The site on this DUF6894 domain-containing protein from Phyllobacterium posed a mixed chemical problem. Aromatic and aliphatic side chains lay close to several carboxylates, so a nanobody had to cover greasy surface without stranding charged groups away from water. All structures and binding outcomes here were computer predictions, with nothing measured at the bench.

Target sequence: MPLFRFVFDEGEGLDAITPIAFPDHEAAIDAAHKAAKESLIDAVIEGYDPTTWVVRIYNEPGELLKTIFVSDLLRTKTE

Starting nanobody: QVQLQESGGGLVQPGGSLRLSCAASGSSISGYVVGWYRQAPGKQREPVAISLSPRATFYAEPVKGRFTISRDNAQNKVYLQMNSLKPEDTAVYYCWLREKGSEDESWGQGTQVTVSS

Folding the sequences together gives this model.
Amino acid sequence: MPLFRFVFDEGEGLDAITPIAFPDHEAAIDAAHKAAKESLIDAVIEGYDPTTWVVRIYNEPGELLKTIFVSDLLRTKTE
Amino acid sequence: QVQLQESGGGLVQPGGSLRLSCAASGSSISGYVVGWYRQAPGKQREPVAISLSPRATFYAEPVKGRFTISRDNAQNKVYLQMNSLKPEDTAVYYCWLREKGSEDESWGQGTQVTVSS
């Protein structure tokens, strides 16, 4: 089962997660989208501005597969 | 300095459930990434469930849908609800946390989970 690495960029702080197994890169991207949405909700509740936050997904060799901009999640909800 | 103590491990039959608890002391877990790792005999320690914030969670595929991480910031505790346990889940489970934007991390001593008939 392939490994994927997720990097959360919350402005000045980067949080990388130890590589996690997913069936394929689509599943990893789906998990990252879900986590980004939940992070957005928690940020709003706590009074933070998450509009510059980004989640990047890498495969095991280190190739960037996807960049998720948290601000894009706001637009899809209201459009 | 944050100290972590796990509890709730034990012997359980396949299909059973366990709830692991991790009590943190020395600092509030607010502002921390928290999680559970496990290490089976002869294997490297691996992430099981990670909580970036109360709602934002990641799960390793083998446990997705069966395990749920949660936290109680008021009681300064982290939980792992483990349902539908399989023999493959047999491992020492470690509570873990890391301050956001830092390399400072803390590990618990581990609690044994054994799934066997």

Numbering runs sequentially along each chain, without an antibody scheme. At the start, the binder's CDR2 lay against the target's strand residues Phe6, Phe8 and Ile17 and a helix bearing Ala35, Glu38, Ser39 and Asp42. CDR3 reached target Asp15, while framework residues Tyr37, Pro47 and Glu61 met the target's loops. Each mutant was built on the incumbent, the best design up to that point, and compared with it.

## Mutant 1: A56N

A56N sharply decreased predicted affinity. The binder's Ala56, in CDR2, had rested against Glu38 and Ser39 of the target helix, and with asparagine the complex could not be modelled reliably. A larger, polar amide probably fitted poorly where a methyl group had been enough.

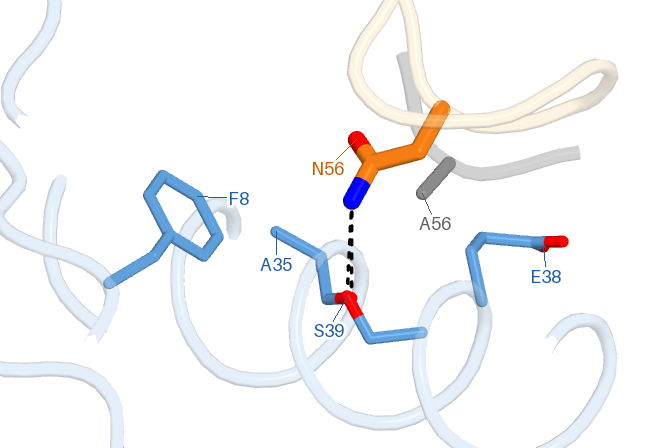
A56N near target Phe8, Ala35, Glu38 and Ser39, with the old side chain in gray, the new one in orange and target residues in blue. Dashes in these pictures mark polar contacts in a single prediction; some don't hold up in repeat predictions, and the text doesn't count them.

## Mutant 2: L52F and R55E

Together, L52F and R55E caused a large decrease in predicted affinity and left no trustworthy pose. In CDR2, Leu52 had touched target Phe8, while Arg55 had lain along Glu38 and Ile41 and held Asp42 through a salt bridge and a backbone hydrogen bond. Glutamate would bring negative charge to an acidic helix, a plausible cause, though the bulkier Phe52 could also have contributed.

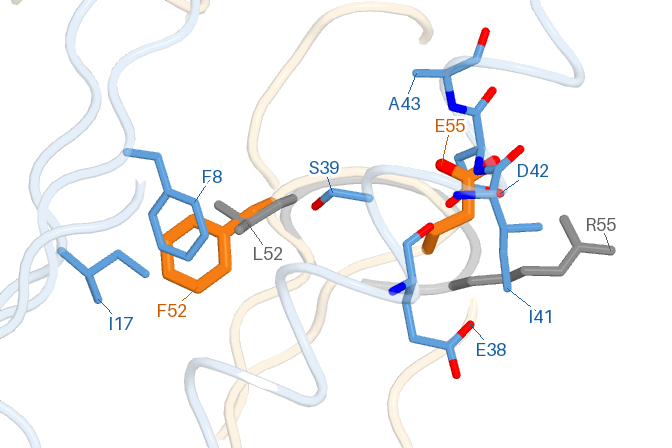
L52F and R55E laid onto the earlier pose, near target Phe8, Glu38, Ile41 and Asp42.

## Mutant 3: T57L and R98K

With T57L and R98K, predicted affinity increased, and this mutant became the incumbent. CDR2 position 57 made no consistent target contact as either residue. In CDR3, Lys98 kept the salt bridge to target Asp15 but gave up arginine's hydrogen bond to the Ala16 backbone. These contacts did not explain the gain, and neither replacement could be credited alone.

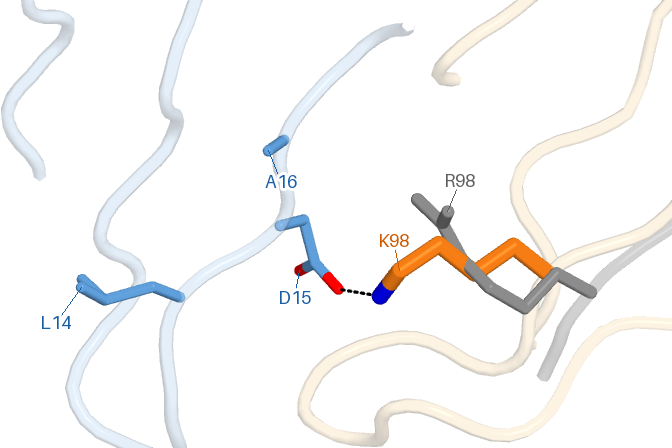
R98K beside target Leu14, Asp15 and Ala16.

## Mutant 4: F58W

F58W decreased predicted affinity steeply. The binder's Phe58, in CDR2, had nestled among target Phe6, Phe8, Ile17, Ile20, Ala31, Ala32 and Ala35. Tryptophan gave no dependable complex, which suggested that this hydrophobic pocket could not take the larger indole ring.

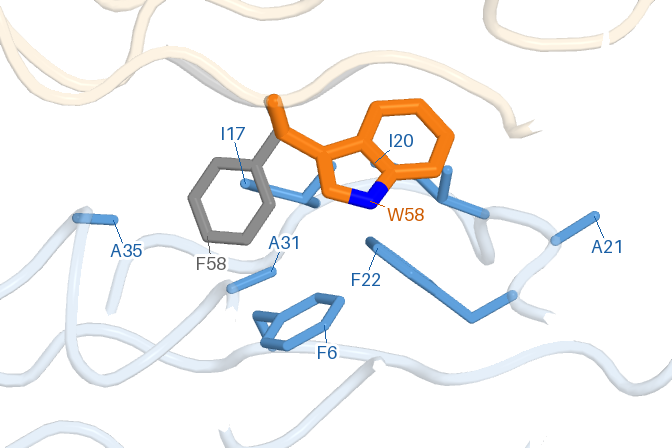
F58W laid onto the earlier pose, among target Phe6, Ile17, Ile20 and Ala35.

## Mutant 5: L52I and F58I

The pair L52I and F58I brought a large increase in predicted affinity, and both were carried forward. Ile52 kept leucine's contact with target Phe8 and added Ile17. Ile58 touched less than phenylalanine had, retaining Phe6, Phe8 and Ala35, and the binder's Lys100 gained a salt bridge to target Glu10. The compact, branched side chains may have let the surfaces settle together better, though their separate contributions were unknown.

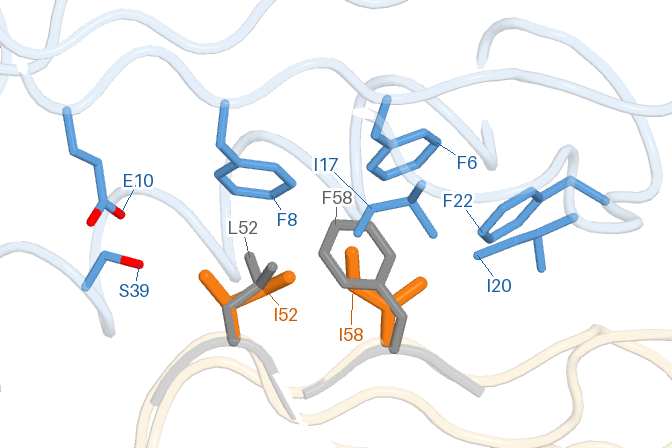
L52I and F58I near target Phe6, Phe8, Glu10 and Ile17.

## Mutant 6: P54E and I58R

Combining P54E with I58R decreased predicted affinity greatly, and the binder's placement became uncertain. Pro54 of CDR2 had leaned on target Asp42, and Ile58 on Phe6, Phe8 and Ala35. Either replacement could have been costly, since one would put an acid beside an acid and the other a charge in a nonpolar pocket.

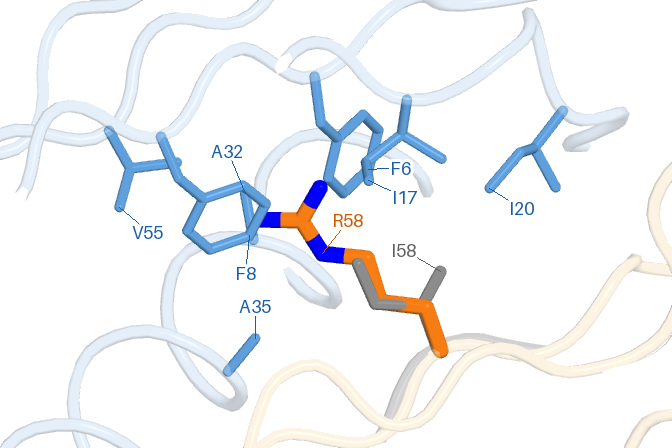
I58R laid onto the earlier pose, among target Phe6, Phe8, Ile20 and Ala35.

## Mutant 7: S53R

S53R left predicted affinity essentially unchanged, so the incumbent stayed. The binder's Ser53, in CDR2, had hydrogen-bonded to target Asp42. Arginine lost that bond but formed salt bridges with Glu10 and Glu46 and lay against the target's Ser39, Asp42 and Trp53. The backbone of binder Ala56 also gained a hydrogen bond to Asp42. The additions may merely have offset the lost bond and the cost of ordering a long side chain.

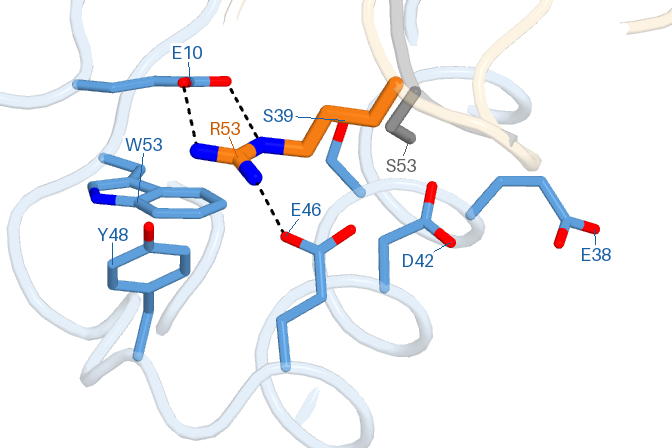
S53R near target Glu10, Asp42, Glu46 and Trp53.

## Mutant 8: S53T and A56D

After S53T and A56D, predicted affinity showed a large decrease, with no credible pose. Ser53 had bonded to target Asp42, while Ala56 had sat against Ala35, Glu38 and Ser39. Threonine retained a hydroxyl, whereas aspartate would add bulk and like charge next to Glu38. That made A56D the likelier culprit, although it was not tested alone.

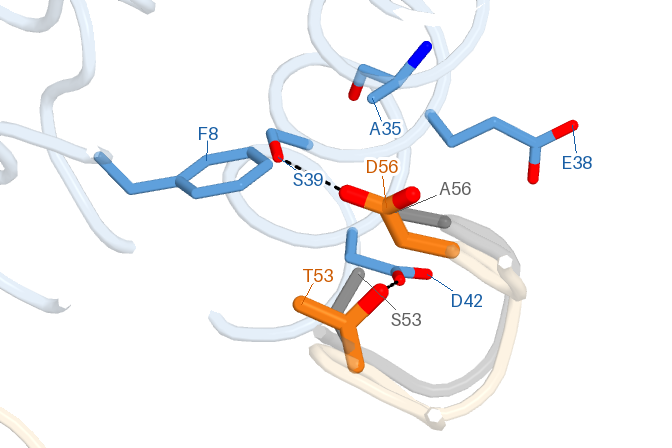
S53T and A56D near target Ala35, Glu38, Ser39 and Asp42.

## Mutant 9: I50F and G101S

I50F with G101S decreased predicted affinity. In CDR2, Phe50 kept isoleucine's contact with target Ile17 and reached Ile20, as did the binder's Ala60. In CDR3, however, Ser101 lacked glycine's backbone hydrogen bond to target Asp15 and only grazed Gly13. The binder also lost the Lys98 salt bridge to Asp15 and the Pro47 contact with Thr18. These losses apparently outweighed the added hydrophobic contact.

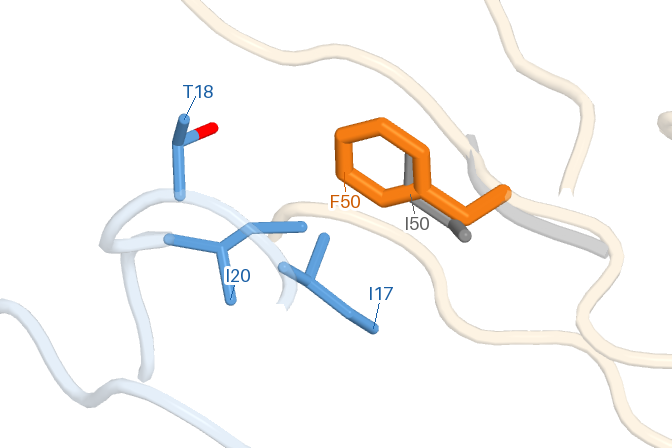
I50F beside target Ile17, Thr18 and Ile20.

## Mutant 10: I52L and G101E

I52L and G101E together produced a steep decrease in predicted affinity. Where Ile52 had sat against target Phe8 and Ile17, leucine only brushed Ile17, Ala35 and Ser39, and the binder's Ile58 lost Phe8 as well. Glu101 gave up the backbone bond to target Asp15 and brought its charge close to Glu12. Looser packing and repulsion were both plausible causes.

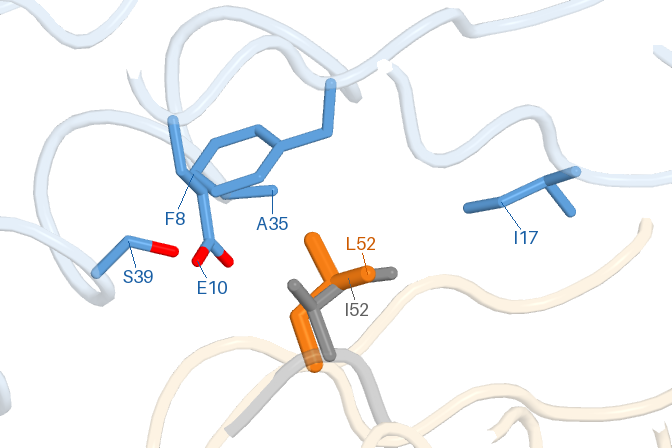
I52L near target Phe8, Ile17, Ala35 and Ser39.

## Mutant 11: A56Y and K100H

When A56Y was paired with K100H, predicted affinity decreased markedly and no reliable arrangement emerged. Tyrosine probably crowded the target helix that Ala56 had touched. In CDR3, Lys100 had paired with target Glu10 and rested on Asp15, a role poorly suited to the shorter, mostly neutral histidine.

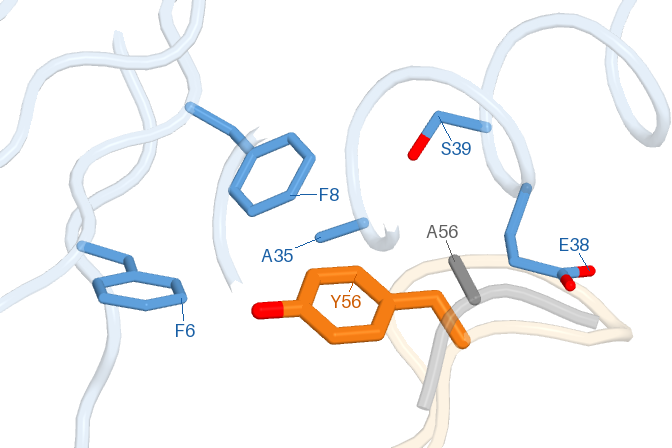
A56Y near target Phe8, Ala35, Glu38 and Ser39.

## Mutant 12: K98H and E99W

The CDR3 replacements K98H and E99W decreased predicted affinity. His98 made only glancing contact with target Asp15, where lysine had formed a salt bridge. Trp99 skimmed Asp15 just as glutamate had, so its large ring added no evident packing. The lost charge pair was the simplest explanation, though the two changes were not separated.

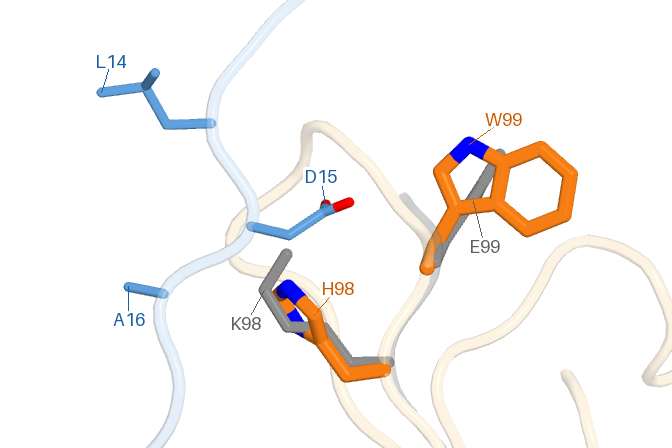
K98H and E99W beside target Leu14, Asp15 and Ala16.

## Mutant 13: V33I

V33I increased predicted affinity and gave a new incumbent. The binder's Val33, in CDR1, had scarcely reached target Ile17, whereas isoleucine made proper contact with both Ile17 and Asp15. The extra carbon seemed to fill a small gap over the strand while preserving valine's branched shape.

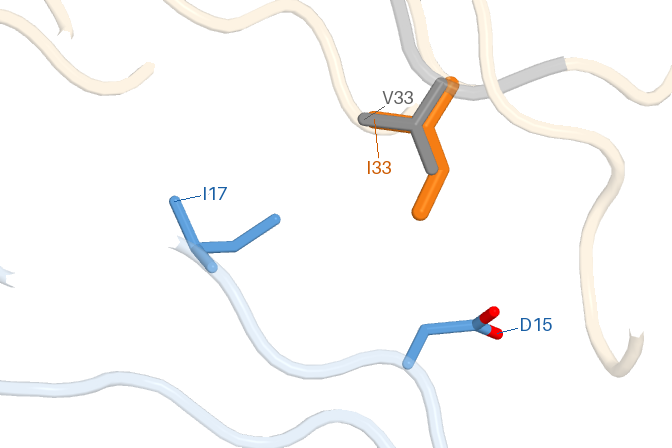
V33I beside target Asp15 and Ile17.

## Mutant 14: S53N and G101T

S53N plus G101T led to a large decrease in predicted affinity. Asn53 still touched target Asp42 but hydrogen-bonded to Ser39 instead. Nearby, the binder lost Pro54's contact and Arg55's backbone bond with Asp42, along with Ala56's contact with Ser39. Thr101 lost the backbone bond to target Asp15, only skimming it and Gly13. New contacts from Arg55 to target Ile45 and from Lys100 to Asp15 evidently did not compensate for disturbing both loops.

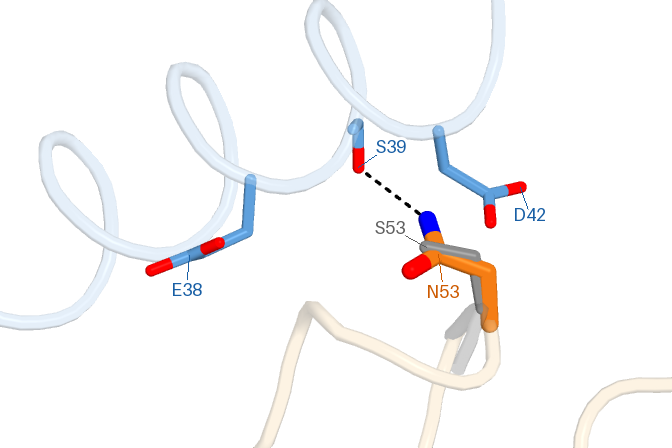
S53N beside target Glu38, Ser39 and Asp42.

## Mutant 15: S53Q

On its own, S53Q decreased predicted affinity. Glutamine lay against target Ser39 and Asp42 but traded serine's hydrogen bond with Asp42 for one with Glu10. Length alone was an unlikely cause, since arginine had been tolerated. Perhaps a neutral amide could not repay the lost bond as arginine's salt bridges had.

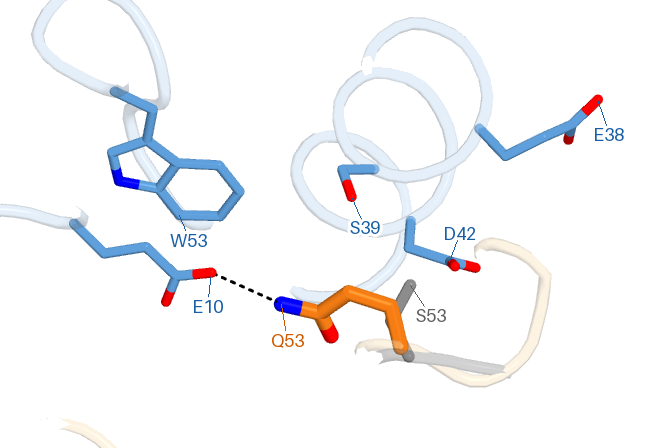
S53Q near target Glu10, Ser39, Asp42 and Trp53.

## Mutant 16: P54G and A56M

With P54G and A56M in place, predicted affinity decreased sharply and the binding geometry was left in doubt. Glycine removed the proline ring that had touched target Asp42 and presumably stiffened CDR2. Methionine required extra room against Ala35, Glu38 and Ser39, where alanine had already been in contact. Either could have unsettled the loop.

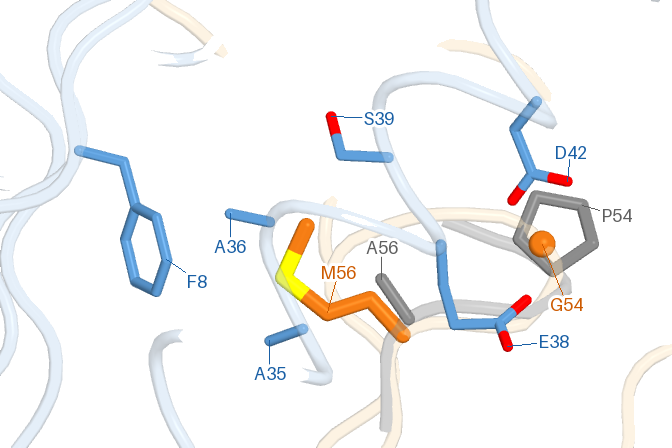
P54G and A56M near target Ala35, Glu38, Ser39 and Asp42.

## Mutant 17: A56L

A56L alone caused a large decrease in predicted affinity. Alanine's fit against target Ala35, Glu38 and Ser39 gave way to a complex that could not be placed with confidence. Because nonpolar leucine fared like polar asparagine, size looked like the main constraint at this binder position.

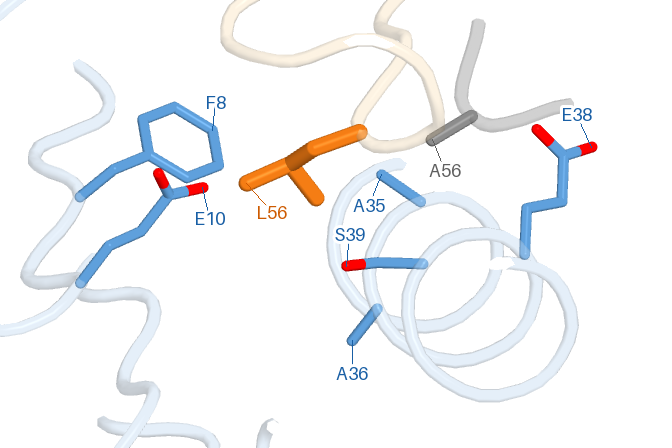
A56L near target Phe8, Ala35, Glu38 and Ser39.

## Mutant 18: I52F and P54G

Introducing I52F and P54G decreased predicted affinity substantially. Phe52 kept contact with target Phe8 but touched Glu10 in place of Ile17. Gly54 exchanged proline's packing against target Asp42 for a backbone hydrogen bond to it. Poorer hydrophobic fit, a floppier loop or both could have accounted for the result.

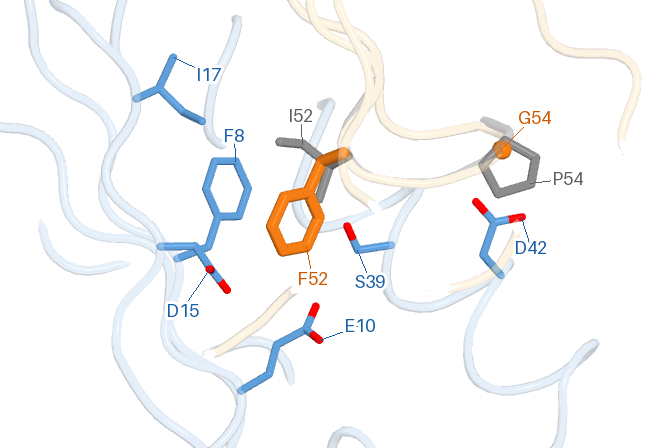
I52F and P54G near target Phe8, Glu10, Ile17 and Asp42.

## Mutant 19: I50L

I50L made no appreciable difference to predicted affinity and was not kept. Both side chains rested on target Ile17, suggesting that this CDR2 position was indifferent to where the chain branched.

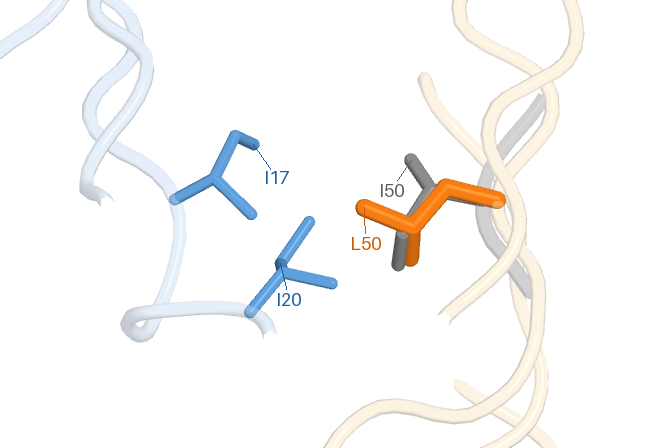
I50L beside target Ile17 and Ile20.

## The resulting design

The best design overall was mutant 13, carrying V33I, L52I, T57L, F58I and R98K. Its interface was modelled with confidence, and its predicted affinity was far above that of the starting nanobody.

Final nanobody: QVQLQESGGGLVQPGGSLRLSCAASGSSISGYIVGWYRQAPGKQREPVAISISPRALIYAEPVKGRFTISRDNAQNKVYLQMNSLKPEDTAVYYCWLKEKGSEDESWGQGTQVTVSS

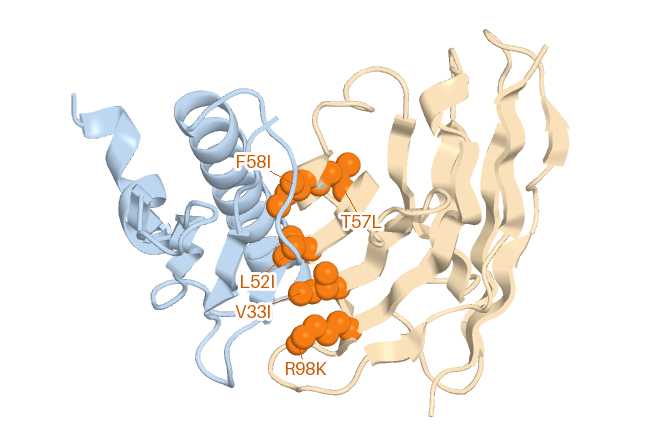
The final complex, with the target in pale blue, the binder in pale orange and side chains that differ from the start as orange spheres.

## What the predictions favored

The predictions favored medium-sized aliphatic side chains over the target's Phe6, Phe8 and Ile17: isoleucine at binder positions 33, 52 and 58, and isoleucine or leucine at 50. Against the helix, they favored the small Ala56, with Ser53, Pro54 and Arg55 gathered around target Asp42, although arginine was tolerated at 53. In CDR3, they favored Lys98 and Lys100 opposite target Asp15 and Glu10, with Gly101 bonding to Asp15 through its backbone. Framework Tyr37, Pro47 and Glu61 held the target's loops but were never varied.

The clearest things to avoid were a side chain larger than alanine at binder position 56 and tryptophan at 58. With less certainty, because they came only in pairs, the predictions also disfavored new acids facing the target's carboxylates, charge in the hydrophobic pocket, phenylalanine at 52, histidine in place of the CDR3 lysines, and replacing Pro54 or Gly101.